# Mutating a helical minibinder against an HPt domain

Target, an HPt domain-containing protein from Hyphomicrobiales: MGQAVLNAEHPVFSSPAGESQLEARSRPVDLVHLARQTGGNRGLEEEVLQIFLKQAHKLAREMEQGCDCDARKLAAHNLKGAARAVGAFNVANCAGDLEDHPSEAAYVSSLVAEVNITCDYISSLLR

Starting binder, 89 residues: SSMPEEMLELLDEIIEIVEEMLEEVEEAGDDEETIKILKRKKEFLEVVREMIENDPESFDESMYGHLQLAKKDYKEILEEIRKRRKENQ

Co-folded model of the target and the binder:
């Protein structure tokens, strides 16, 4: 079977804009990327994912609780860097959007949703 | 002991090893992909350092042990790079 079997690149069906990551996206963490960064050191991978999990939850909570826009922009910037480092590129993209638009509640909601999805995935890996 | 300071010192040592790798690879005229990979590893370690600085309570003693193993691994790679260069002289 060929790998280019479908017209998935140009679907004719109207999909809701809010389709889940699982339908249209890569995994929440690119584990190949993380392994390359750590040289395959699984203990280090797990520790970095633990730190990311704790910090992402903390920052998401702060953003939901209405920190000011300057604090939100800084938190989004920091989360973007951490997310890129561990391979959580969907979080990094959402964090970058919020960093550019720190007063927009919709970007906060999108980032928090993505953090929750990614942290749930990480938690399942660390069990 | 002061866990945050020890962790940051260890990370600085590992970053220095990667910088030495970059010097060796650049002086040897290695390809751009190898240089790009090492720059990404350096950036990764710098972000981990920032993550620890931003919230020292996010890490524990097991992280220190894993960083020591990472340091050992990177040092072995650096020694292999240096050995390869001497053999090619």
């Amino acid at each position: 079977m060929g790998q280019a079997v479908l017209n998935a690149e140009h679907p004719v069906f109207s999909s809701p804009a809010g389709e889940s990551q699982l339908e249209a996206r890569s995994r929440p963490v690119d584990l190949v990327h993380l392994a390359r960064q750590t040289g395959g050191n699984r203990g280090l991978e797990e520790e970095v994912l633990q730190i990311f999990l704790k910090q992402a939850h903390k920052l998401a909570r702060e953003m939901e609780q209405g920190c000011d826009c300057d604090a939100r922009k800084l938190a989004a910037h920091n989360l973007k860097g951490a997310a890129r480092a561990v391979g959580a590129f969907n979080v990094a993209n959402c964090a970058g959007d919020l960093e550019d638009h720190p007063s927009e509640a919709a970007y906060v909601s999108s980032l928090v949703a993505e953090v929750n999805i990614t942290c749930d995935y990480i938690s399942s890996l660390l069990r | 002991s002061s866990m945050p300071e020890e962790m940051l010192e260890l990370l600085d040592e590992i970053i220095e090893i990667v910088e030495e790798m970059l010097e060796e690879v650049e002086e040897a005229g290695d390809d751009e992909e190898t240089i790009k990979i090492l720059k990404r590893k350096k950036e990764f370690l710098e972000v981990v350092r920032e993550m620890i600085e931003n919230d020292p309570e996010s890490f524990d003693e097991s992280m220190y042990g894993h960083l020591q193993l990472a340091k050992k691994d990177y040092k072995e790679i650096l020694e292999e790079i240096r050995k390869r260069r001497k053999e090619n002289q």

The site is mostly helical. Target Leu34, Leu44, Val48, Ile51, Phe52, Ala82 and Ala85 form a nonpolar surface, bordered by Arg36, Gln37, Thr38, Glu47, Lys54, Gln55 and Lys58. The binder meets it with helix 2, helix 3 and the loop between them.

All structures and binding effects here are computed, not measured, and may be mistaken. Each design is compared with its parent, the best design up to that point.

## 1. R40V and S58H

Binder Arg40, in helix 2, grazes target Gln37, while Ser58, in the loop, makes a backbone hydrogen bond to target Lys54. The double mutant ranks lower and is dropped. It has no reliable pose, and either mutation could be responsible.

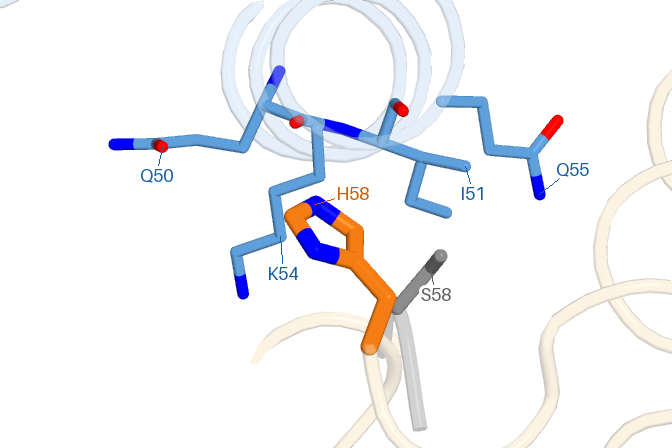
S58H beside target Ile51, Lys54 and Gln55, with the old side chain gray, the new one orange and target residues blue, as in all close-ups. Only one of the repeated predictions is pictured each time, with dashes for its possible hydrogen bonds; only those that persist from model to model count as bonds in the text.

## 2. H66M

Binder His66, in helix 3, rests against target Gly43 and Glu47. Methionine here is predicted to be damaging, so histidine stays. The binder cannot be placed with confidence; perhaps a flat, polar ring suits this spot beside a carboxylate better than a flexible, nonpolar chain.

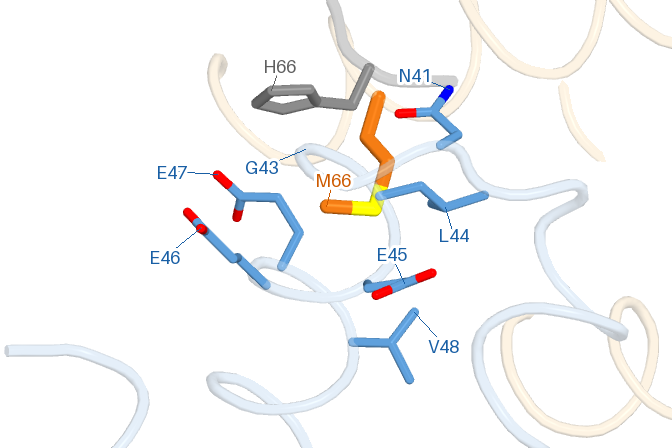
H66M with target Gly43, Leu44 and Glu47.

## 3. F44W and L67Q

Binder Phe44, in helix 2, nestles among target Leu34, Gln37, Thr38, Val48 and Ala85. Leu67, in helix 3, brushes target Leu44. The pair is disfavored by the calculation and set aside. No convincing complex emerges. Tryptophan may crowd the pocket, or glutamine may be too polar for its surroundings.

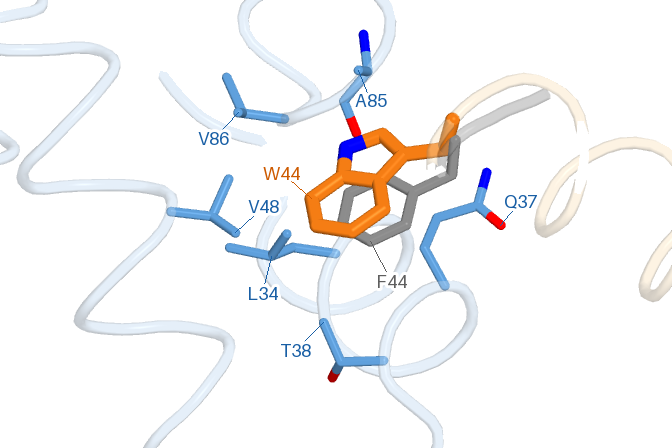
F44W among target Leu34, Gln37, Thr38, Val48 and Ala85.

## 4. L69F

Binder Leu69, in helix 3, has no lasting contact with the target. Phenylalanine is predicted to be tolerated, ranking about level, and the parent is retained. The ring just reaches target Asn41, while binder Ser58 loses its backbone hydrogen bond. The position seems too peripheral for extra bulk to help.

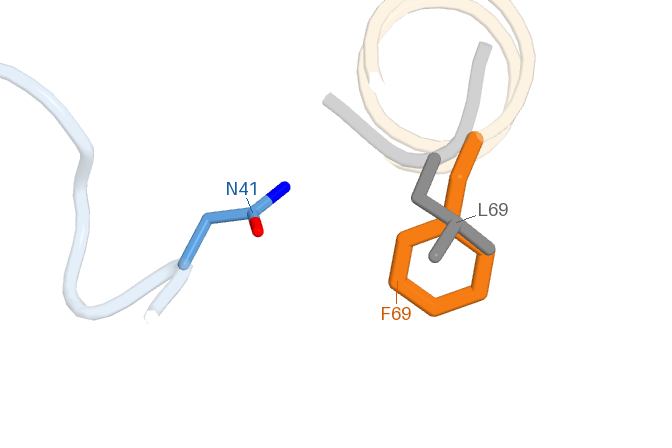
L69F near target Asn41.

## 5. M51R

Binder Met51, in helix 2, lies against target Ile51, Phe52 and Ala82, and its backbone hydrogen-bonds to target Gln55. With arginine the design is less likely to bind, by the model, and is discarded. Its pose is uncertain, plausibly because burying a charge in this nonpolar patch is costly.

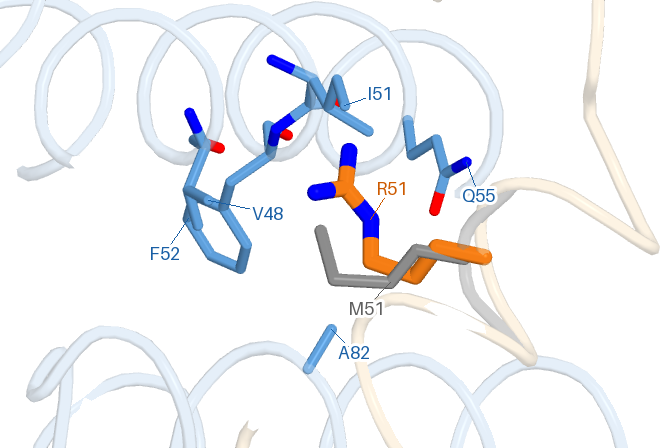
M51R with target Ile51, Phe52, Gln55 and Ala82.

## 6. M63R and Y74S

In helix 3, binder Met63 covers target Leu44, Glu47 and Ile51, and Tyr74 lightly touches target Gln37 and Thr38. This design ranks lower, leaving the parent in place. No dependable pose is found. Arginine might pair with Glu47 but would suit its nonpolar neighbors poorly; losing the tyrosine may also matter.

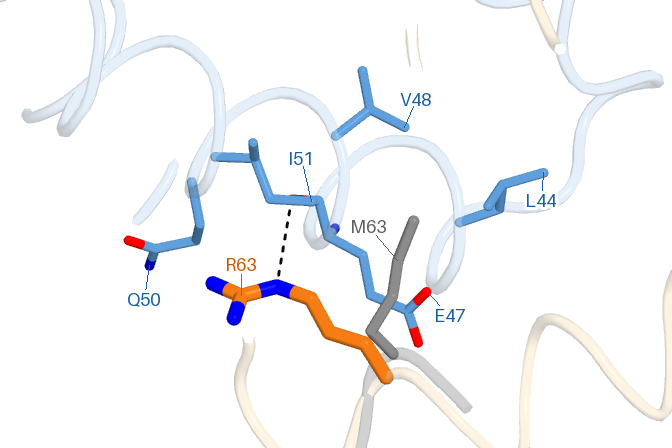
M63R with target Leu44, Glu47 and Ile51.

## 7. F44Y, M51L and L69F

Binder Phe44 and Met51 both sit on the target's nonpolar surface, whereas Leu69 lies off it. The combination is strongly disfavored by the calculation and goes no further. Its placement is unresolved. Since L69F alone is tolerated, suspicion falls on tyrosine's added hydroxyl, leucine's branched shape, or both.

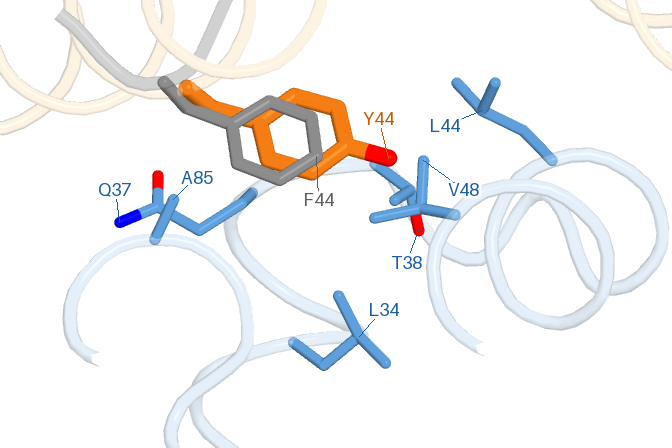
F44Y among target Leu34, Gln37, Thr38, Val48 and Ala85.

## 8. D60N

Binder Asp60, in the loop, sits close to target Glu47, which is also negative. The mutation is predicted to be advantageous, and this design becomes the parent. Asn60 hydrogen-bonds to Glu47, so the likely gain is the exchange of repulsion for a hydrogen-bond donor of similar size. The pose also shifts, bringing binder Ala28 and Asp30 against the target's N-terminal segment around Val5, which may contribute.

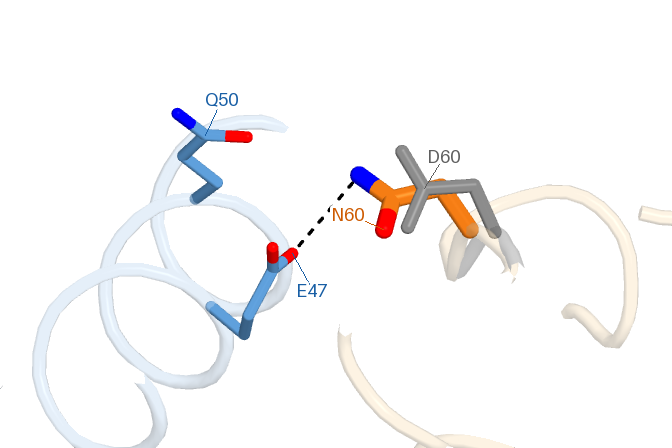
D60N with target Glu47 and Gln50.

## 9. M63W

Binder Met63 still spans target Leu44, Glu47 and Ile51. Tryptophan is expected to reduce affinity sharply and is not kept. The model finds no trustworthy arrangement, suggesting that nonpolar character is not enough and a rigid double ring does not fit.

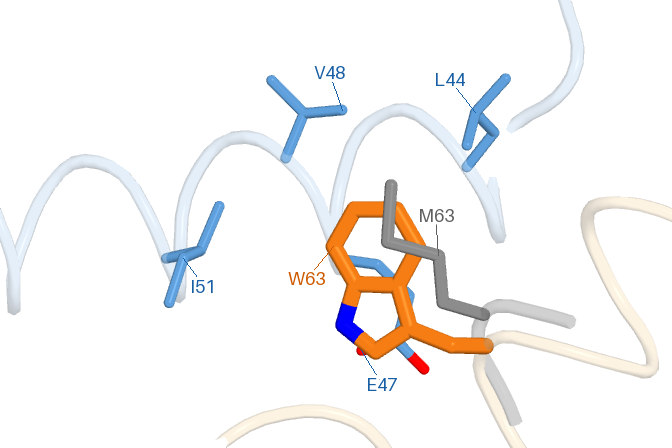
M63W with target Leu44, Glu47, Val48 and Ile51.

## 10. M63Q

The same methionine, lying across target Leu44, Glu47 and Ile51, now becomes glutamine. The design ranks far lower, so Met63 remains. Again the pose is in doubt. Glutamine is similar in length but polar; alongside the arginine and tryptophan results, this suggests a need for a chain that is both slender and nonpolar.

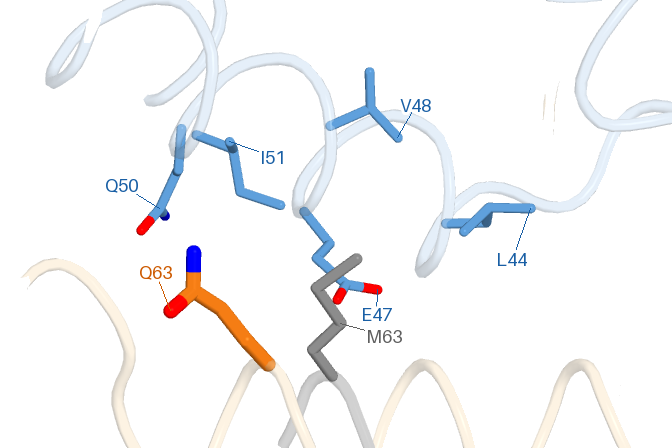
M63Q with target Leu44, Glu47, Gln50 and Ile51.

## 11. F44I

Binder Phe44 occupies the pocket lined by target Leu34, Gln37, Thr38, Val48 and Ala85. Isoleucine is predicted to be severely damaging and is dropped. No binding mode stands out. A shorter, branched chain probably cannot fill the space, and since the tryptophan and tyrosine designs also rank lower, the pocket may be selective for shape.

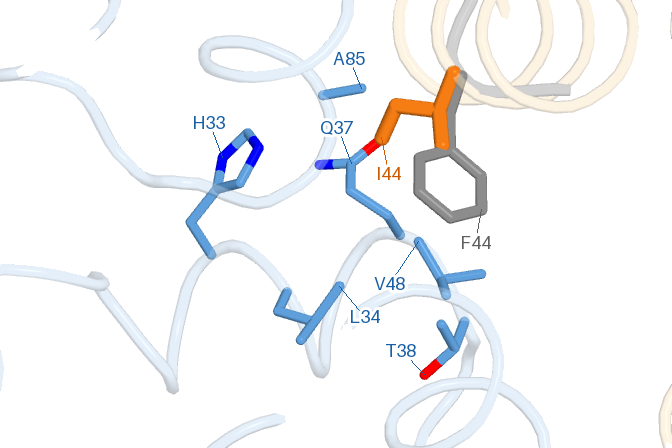
F44I among target Leu34, Gln37, Thr38, Val48 and Ala85.

## 12. D30E and K41A

Binder Asp30, in a loop, touches target Ala4 and Val5 and hydrogen-bonds to the backbone of target Val5 and Leu6. Lys41, in helix 2, leans on target Phe13 and hydrogen-bonds to the backbone of target Arg36. The calculation disfavors the pair, and the parent stands. Neither replacement holds a steady contact, the pose moves, and binder Phe44 loses target Leu34. The missing hydrogen bonds may explain the drop, though the two mutations cannot be separated.

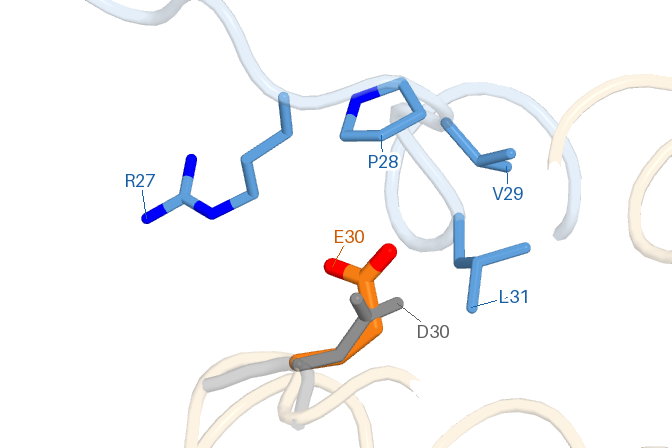
D30E near target Arg27, Pro28, Val29 and Leu31.

## 13. D55N

Binder Asp55, in the loop after helix 2, rests on target Gln55. With asparagine the design is more likely to bind, by the model, and takes over as parent. Asn55 keeps that contact and adds a hydrogen bond to target Lys58. Binder Phe59 and His66 gain packing, while Met63 loses target Leu44. Charge does not explain the result, since aspartate should attract lysine; better local geometry might.

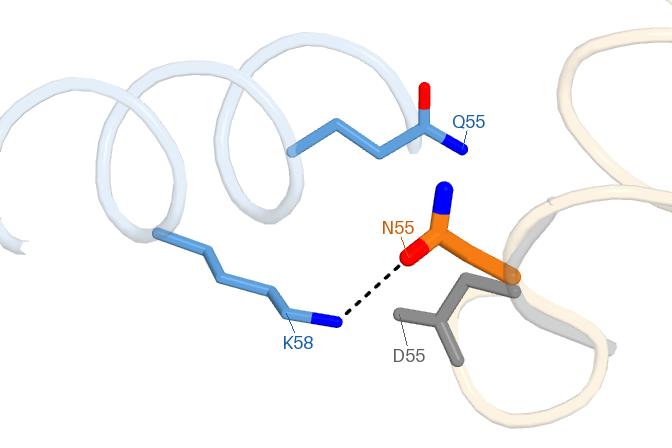
D55N with target Gln55 and Lys58.

## 14. A70L

Binder Ala70, in helix 3, only skims target Asn41. Leucine is expected to enhance affinity and is carried forward. It reaches target Thr38, Asn41 and Leu44, all lightly. It may fill a gap at the edge of the interface, though such faint contacts explain little.

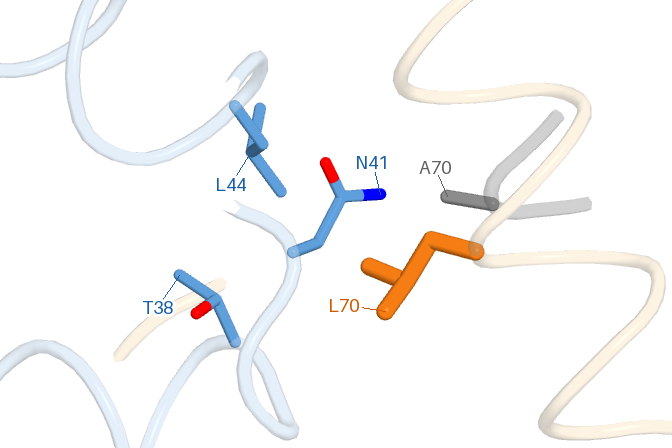
A70L with target Thr38, Asn41 and Leu44.

## 15. N60E

Binder Asn60 hydrogen-bonds to target Glu47 and Gln50 in the parent. Glutamate ranks far lower, so asparagine stays. Glu60 forms a salt bridge with target Lys54, and binder Ser58 gains packing there, but both hydrogen bonds disappear and binder Met51 loses packing against target Gln55. As with aspartate, a negative charge near Glu47 appears costly, even with a salt bridge to offset it.

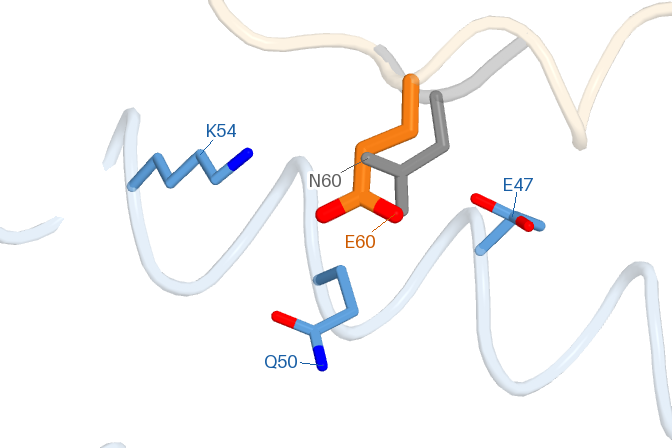
N60E with target Glu47, Gln50 and Lys54.

## 16. N54Q and E57N

Binder Asn54, at the end of helix 2, grazes target Asn78, and Glu57, in the loop, has no consistent partner. The pair is favored by the calculation, and both mutations join the parent. Gln54 hydrogen-bonds to target Gln55, Asn57 brushes target Lys54, and binder Ser58 settles against target Ile51. Meanwhile, target Gln55 loses its backbone bond from binder Met51 and its packing with binder Asn55. Glutamine's longer reach may help, but neither mutation is tested alone.

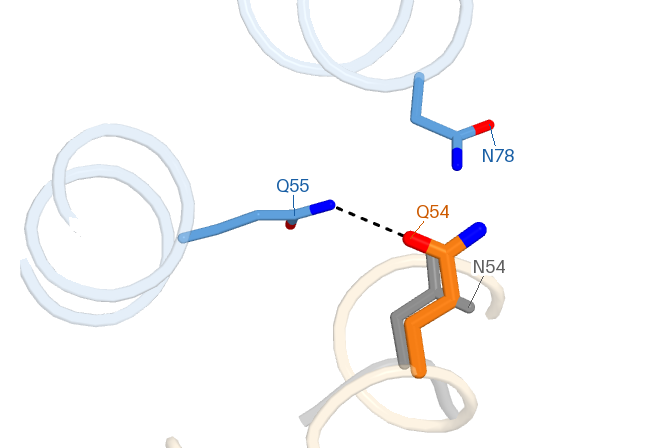
N54Q with target Gln55 and Asn78.

## 17. I37D, R40S and L69E

In helix 2, binder Ile37 lies against target Phe13, and Arg40 sits near target Arg36, another positive charge. Leu69, in helix 3, has no steady partner. Together the mutations are predicted to be advantageous, and all three are kept. Ser40 hydrogen-bonds to target Gln37, while Asp37 and Glu69 lightly touch target Arg36 and Asn41, respectively. Binder His66 gains a backbone hydrogen bond to target Asn41, and contacts with target His10 and Val12 fall away. Relieving repulsion near Arg36 is a plausible cause, though the credit belongs to the set.

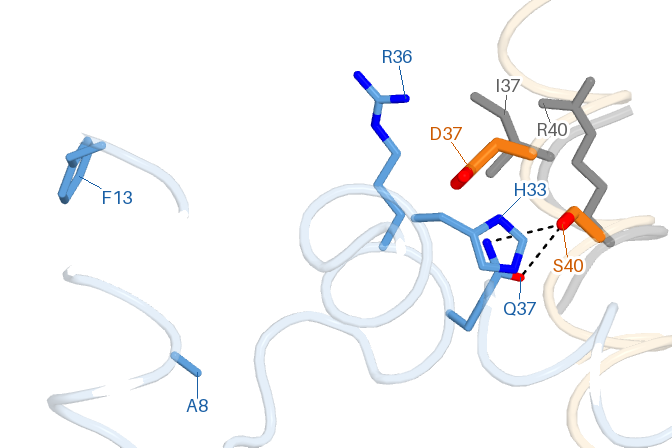
I37D and R40S with target Phe13, Arg36 and Gln37.

## What the target wants

Design 17 is the best overall. It carries I37D, R40S, N54Q, D55N, E57N, D60N, L69E and A70L, ranks far above the start, and has a confidently predicted interface.

Final binder: SSMPEEMLELLDEIIEIVEEMLEEVEEAGDDEETIKDLKSKKEFLEVVREMIEQNPNSFNESMYGHLQELKKDYKEILEEIRKRRKENQ

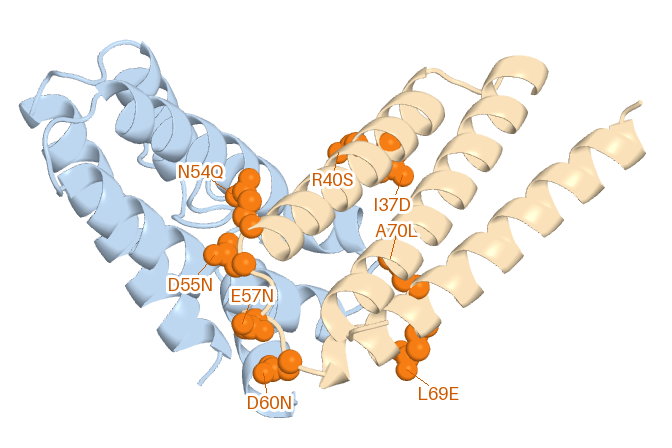
The final complex, with the target pale blue, the binder pale orange and side chains that differ from the start as orange spheres.

The predictions favor a closely fitted nonpolar center. Binder Phe44 fills the pocket around target Leu34, Val48 and Ala85, Met51 covers target Ile51 and Ala82, and Met63 spans target Leu44 and Ile51. Binder Val47, Val48, Ile52, Phe59 and Leu67 add packing around them. Histidine is preferred to methionine at binder position 66, and leucine to alanine at 70.

Around that center, the model favors neutral hydrogen-bonding side chains: binder Asn60 and Ser62 facing target Glu47, and Asn55 facing target Lys58. Binder Ser40 and Gln54, bonded to target Gln37 and Gln55, fit this pattern, although each arrives with other mutations. Binder Lys41 keeps its bond to the backbone of target Arg36.

The calculations argue against an acid at binder position 60, charged or polar replacements for the two methionines, tryptophan at 63, and reshaping Phe44. They also suggest, less directly, keeping positive charge away from target Arg36.